# Side-chain substitutions in a minibinder against a Wzt C-terminal domain

A tyrosine on one of the target's strands gives this site much of its character, offering a binder both a ring to lean on and a hydroxyl for hydrogen bonding. The target is a Wzt C-terminal domain-containing protein from a Rubrobacteraceae bacterium, and its partner is an 84-residue minibinder. All structures and binding outcomes here are computed predictions, and none comes from an experiment.

Target sequence: MAGNEGMRSFYAGDTIRIALEFESEAEVGRGIAIFYHENDPYWSLTFIGDAEPIAGEARYRMQLSAYITDNLPAGEYQFSYMRGERYGSQHDGLELAFDRVPDIRVVVTGEGSGVATKPTVAPRVLGWDWE

Starting binder sequence: SAMDLLKAILQYELGVEPIVSIAGDYFVFQFSVPNEKADETVKKLKETIKYVEENVKAVQIEDYLIDVDQRPDMTNIWFFAKLG

The tyrosine is target Y36, and the site extends from it across I34, T46, I32 and I48, flanked by R30 and R83. The binder covers this surface with four strands. Each candidate makes a substitution in the reference, meaning the best binder design so far.

1. F80M is expected to leave binding about the same. On strand 4, methionine keeps the phenylalanine's contacts with target I32 and I48 but not with T46. A flexible nonpolar chain seems an adequate stand-in, though the reference keeps F80.

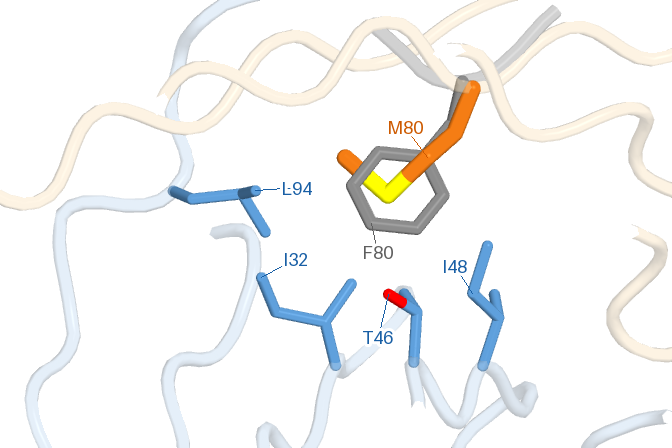
F80M beside target I32, T46 and I48, with the old side chain gray, the new one orange and target residues blue. Each close-up shows one of several predicted models, with close polar atoms joined by dashes; only those that persist from model to model count as bonds in the text.

2. With L65F, predicted binding is again little changed, and the reference stands. Leucine on strand 3 lies against target R30, H91 and L94, and the ring adds I32 and I48. Losses elsewhere, including the salt bridge from binder D69 to target R83, may offset the extra packing.

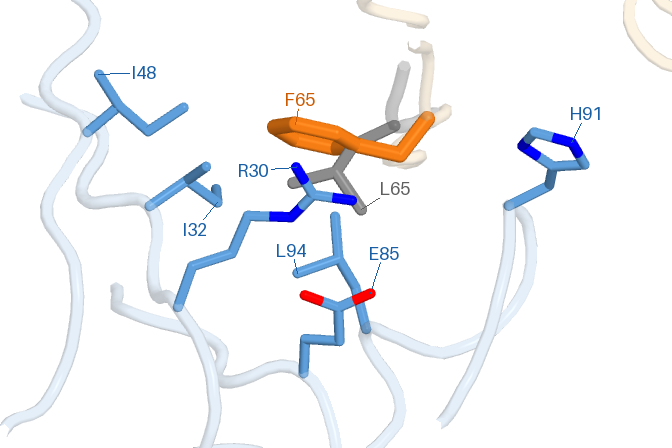
L65F among target R30, I32, I48, H91 and L94.

3. D69F is expected to give a weaker binder. The strand 3 aspartate hydrogen-bonds to target Y36, pairs with R83 and touches Y81, whereas phenylalanine retains only Y81. Binder R71, M74 and N76 also lose contacts around target Y36 and P41, suggesting that the aspartate helps organize this corner.

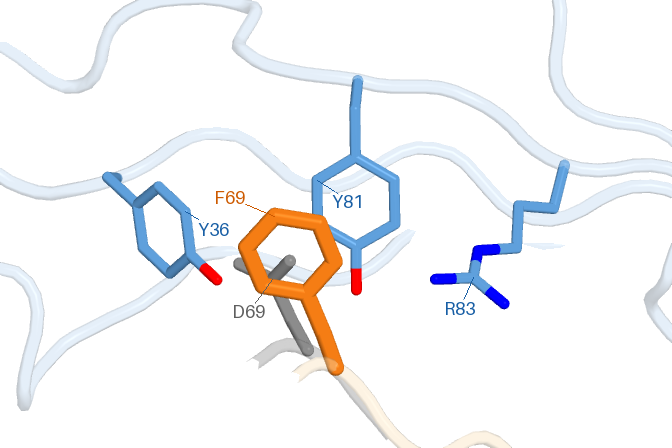
D69F with target Y36, Y81 and R83.

4. A much weaker binder is predicted for L65Q. A polar amide may be a poor replacement for leucine against target R30, H91 and L94, but the modelled complex is too uncertain to say what glutamine touches.

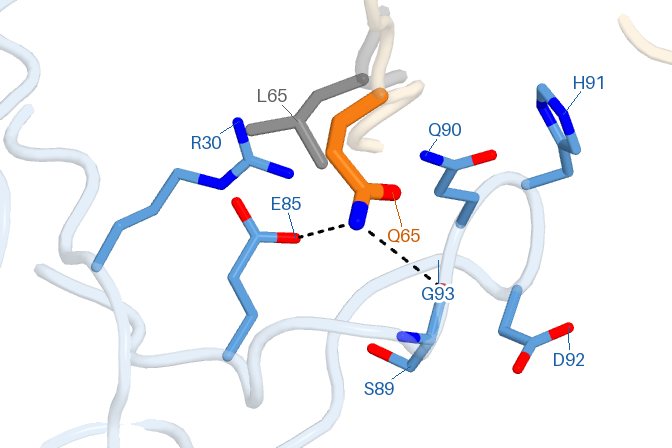
L65Q near target R30, E85 and H91.

5. The D69L candidate is expected to be a far weaker binder. Leucine rests against target Y36 and Y81 but can form neither the hydrogen bond nor the salt bridge, so nonpolar contact appears insufficient here. The contacts do not explain why it fares worse than phenylalanine.

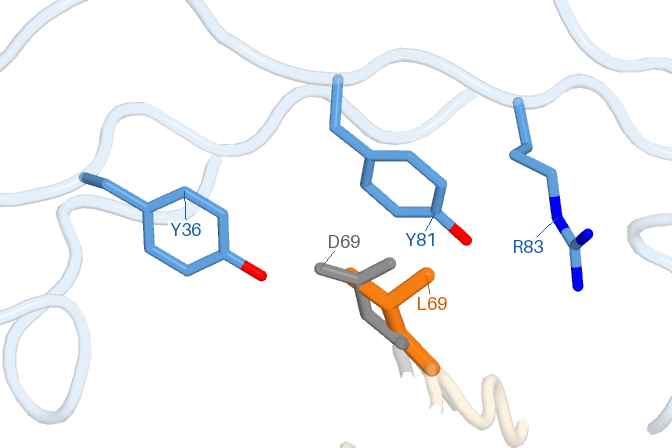
D69L with target Y36, Y81 and R83.

6. Y64Q is expected to make a stronger binder, and this candidate becomes the reference. The strand 3 tyrosine leans on target H91, while glutamine only grazes R30. Binder I22 gains packing against target Y67, and binder G24 now bonds backbone to backbone with target S65, although binder L65, M74 and W78 each lose a contact. The binder may settle differently, but the same gains accompany both D69 substitutions, so the cause is unclear.

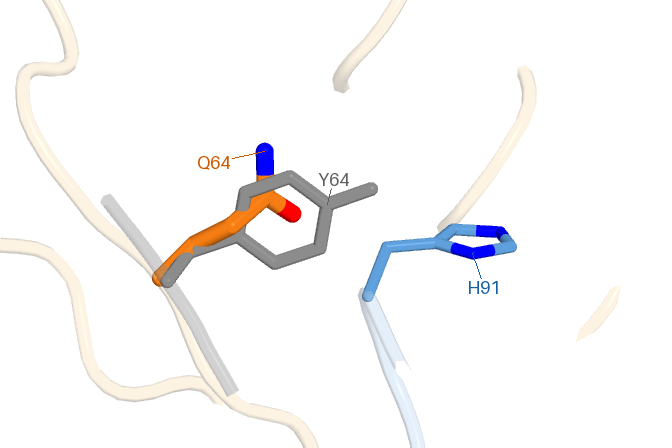
Y64Q beside target H91.

7. R71A yields a much weaker predicted binder than the new reference. The strand 3 arginine lies along target Y36 and P41, and alanine makes no lasting contact. Since the arginine has no salt bridge to the target, its reach and packing surface are probably what is missed.

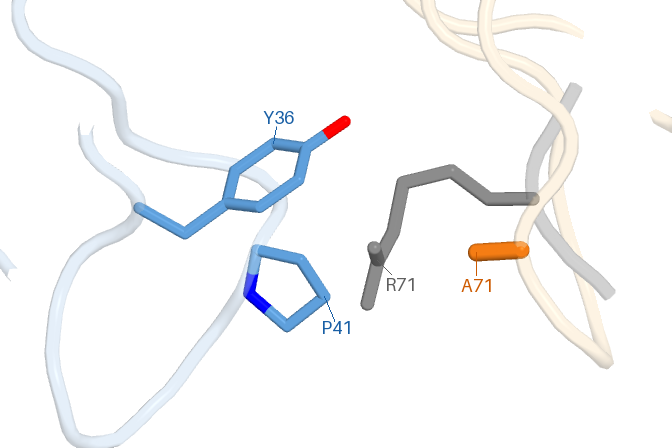
R71A with target Y36 and P41.

8. Neither a stronger nor a weaker binder is expected from W78Y, so tryptophan stays on strand 4. Tyrosine preserves the packing against target I34 and T46 and the hydrogen bond to S44, but gives up Y36 and Y81. A smaller aromatic that can still hydrogen-bond apparently suffices.

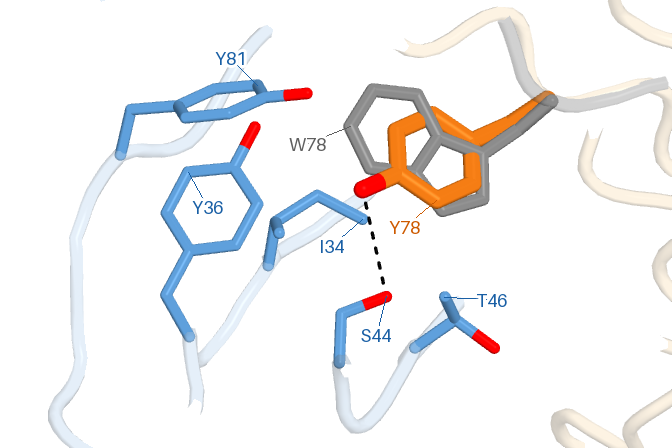
W78Y among target I34, Y36, S44, T46 and Y81.

9. The L65I candidate is predicted to bind about as well as the reference and is not adopted. Leucine now touches target R30, E85 and L94, and isoleucine keeps R30 and L94. Their similar size and nonpolar character plausibly account for the tolerance.

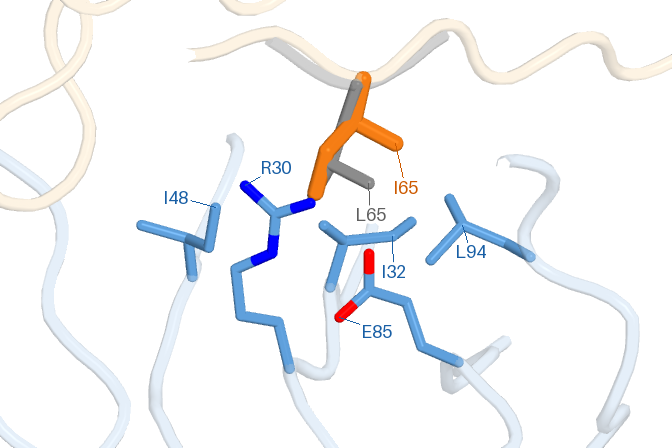
L65I with target R30, E85 and L94.

10. A stronger binder is expected from S32T, which joins Y64Q in the reference. Serine on strand 2 only brushes target Y42, whereas threonine, with its extra methyl group, packs against it. Binder S21 also gains a hydrogen bond to target T46, and binder M74 returns to target P41, consistent with a snugger fit.

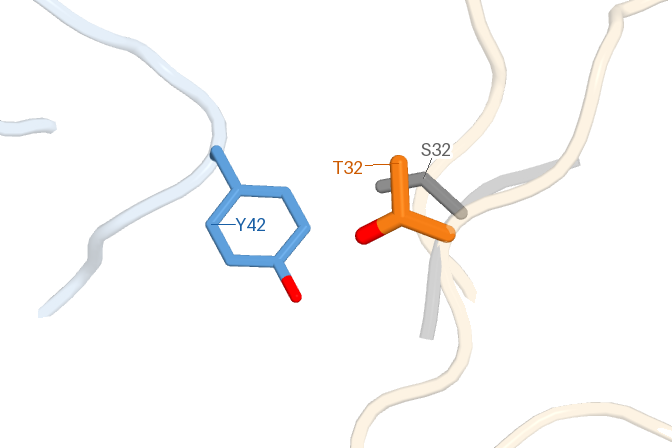
S32T beside target Y42.

11. L65S is predicted to make the binder far weaker. Serine hydrogen-bonds to target E85 but surrenders leucine's packing against R30, E85 and L94. The polar bond seems poor compensation for the lost nonpolar surface.

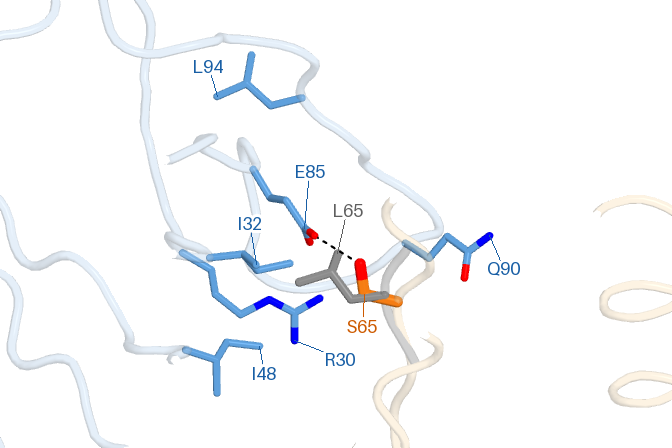
L65S with target R30, E85 and L94.

12. For L65Y, too, the expectation is a much weaker binder. Tyrosine keeps target R30 and E85 and reaches I32, but both it and binder D67 lose touch with target L94. Phenylalanine is tolerated, albeit in an earlier reference, so the hydroxyl is a likelier cause than the ring.

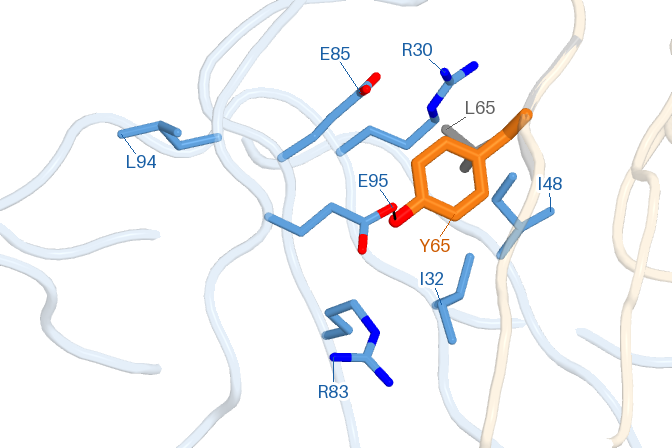
L65Y among target R30, I32, E85 and L94.

13. The N76T candidate is expected to be a weaker binder. Asparagine on strand 4 hydrogen-bonds to target Y36 and the backbone of P41. Threonine holds no stable contact, and binder M74 parts from target P41. The shorter, branched side chain probably cannot span the gap that the amide bridges.

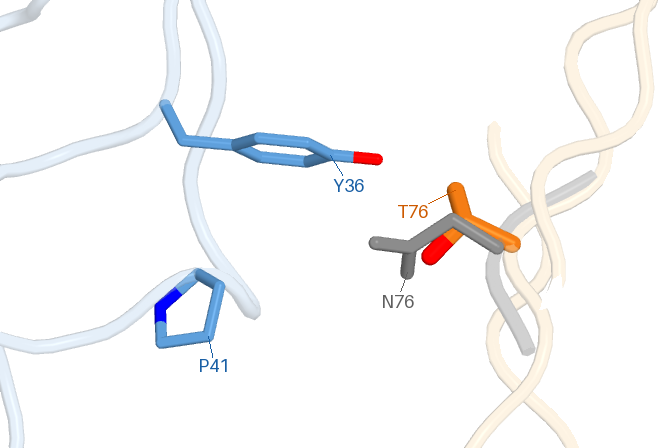
N76T with target Y36 and P41.

14. K46H leaves predicted binding essentially unchanged and is not carried forward. The lysine on helix 2 forms a salt bridge with target D92, while histidine has no consistent partner. This peripheral ion pair seems to contribute little, as is common where water competes for charges.

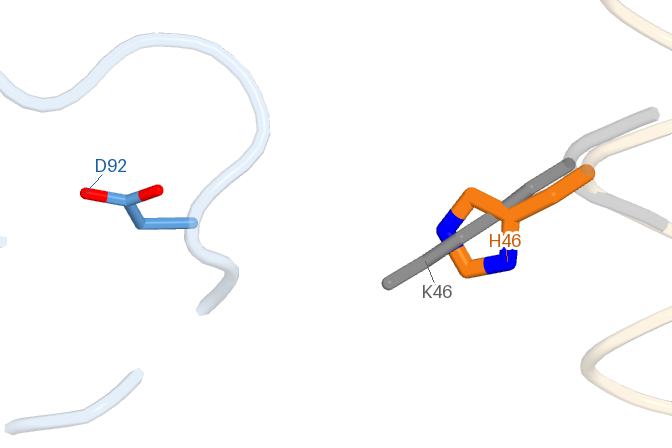
K46H near target D92.

15. Q30S is expected to produce a weaker binder. Glutamine on strand 2 hydrogen-bonds to the backbone of target Y42, which serine appears too short to reach. Binder S21, R71 and M74 also lose their respective contacts with target T46, Y36 and P41.

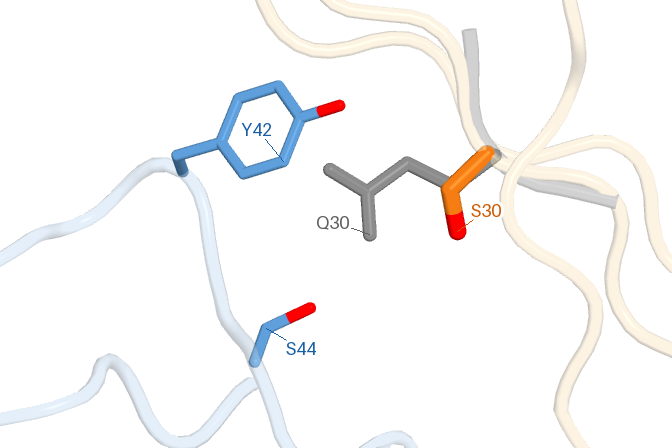
Q30S with target Y42 and S44.

16. With F80L, a far weaker binder is predicted. Leucine keeps target I32 and I48 and loses T46, just as the tolerated methionine does in the starting design, so that loss alone is no explanation. Its branched shape may seat the binder differently: binder A23 and L65 gain contacts, while S21, G24 and D67 lose some.

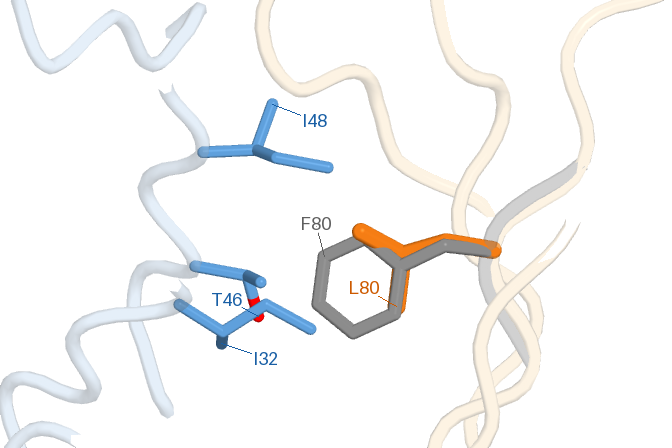
F80L with target I32, T46 and I48, the old binder laid onto the new pose.

17. The L65K candidate is expected to be a much weaker binder. Lysine forms salt bridges with target E85 and E95 and touches R30 and I32, but leaves L94. Binder D67 loses its packing against target Y81 and L94 and comes close to the like charge of E95. The new ion pairs apparently cannot repay this disruption.

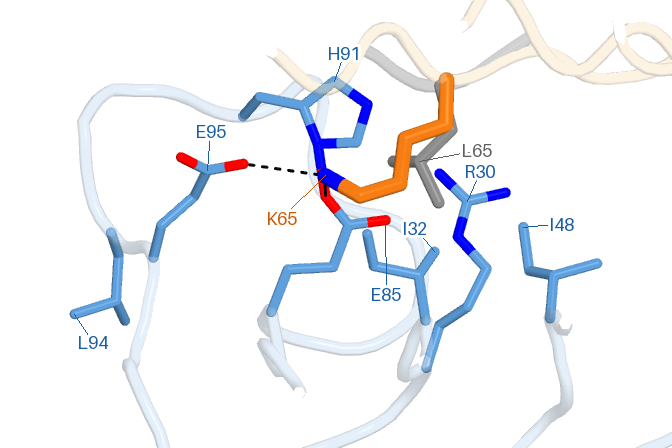
L65K among target R30, I32, E85, L94 and E95.

18. S21T gives a stronger predicted binder and is kept. On strand 1, serine's hydrogen bond to target T46 gives way to glancing contacts with T46, T69, N71 and L72, and binder I22 gains packing against target T69. Threonine's preference for strands may steady this segment, though its own faint contacts explain little.

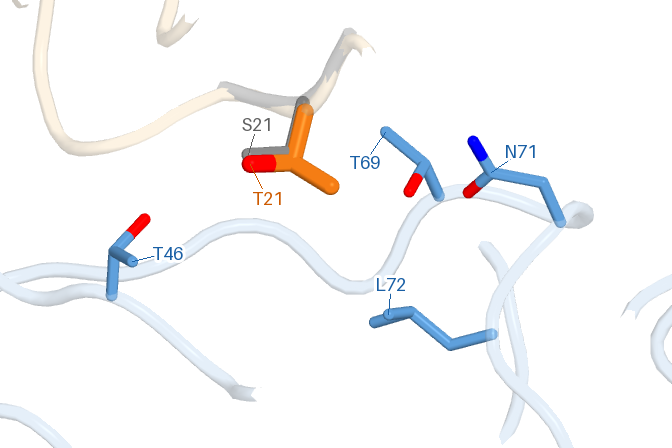
S21T with target T46, T69, N71 and L72.

The best design overall combines S21T, S32T and Y64Q. Its interface is modelled with confidence, and it is expected to be a much stronger binder than the starting design.

Final binder sequence: SAMDLLKAILQYELGVEPIVTIAGDYFVFQFTVPNEKADETVKKLKETIKYVEENVKAVQIEDQLIDVDQRPDMTNIWFFAKLG

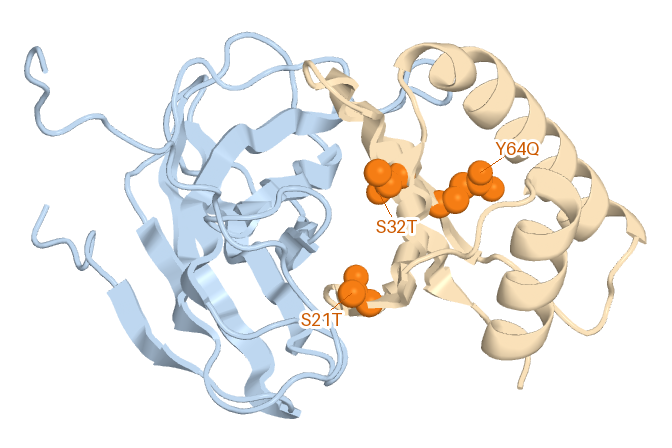
The final complex, with the target pale blue, the binder pale orange and the side chains changed by S21T, S32T and Y64Q as orange spheres.

Around target Y36 and P41, the predictions favor binder side chains with the reach to pack or hydrogen-bond: aspartate at 69, arginine at 71 and asparagine at 76, with glutamine at 30 extending to target Y42. Over the target's sheet, they favor an aromatic residue at binder position 78, phenylalanine or methionine at 80, and a fully nonpolar residue at 65 that stays against target L94. Threonine is preferred to serine at binder positions 21 and 32, and glutamine to tyrosine at 64. The backbone pairing of binder I22 with target Y67 persists in the final design, as do the salt bridges from binder D63 and D67 to target R30 and R83, though none of these residues is substituted.

The predictions disfavor nonpolar replacements at binder position 69, shorter side chains at 30, 71 and 76, and leucine at 80. Most consistently, they disfavor polar or charged groups at 65, even when these find a new partner on the target.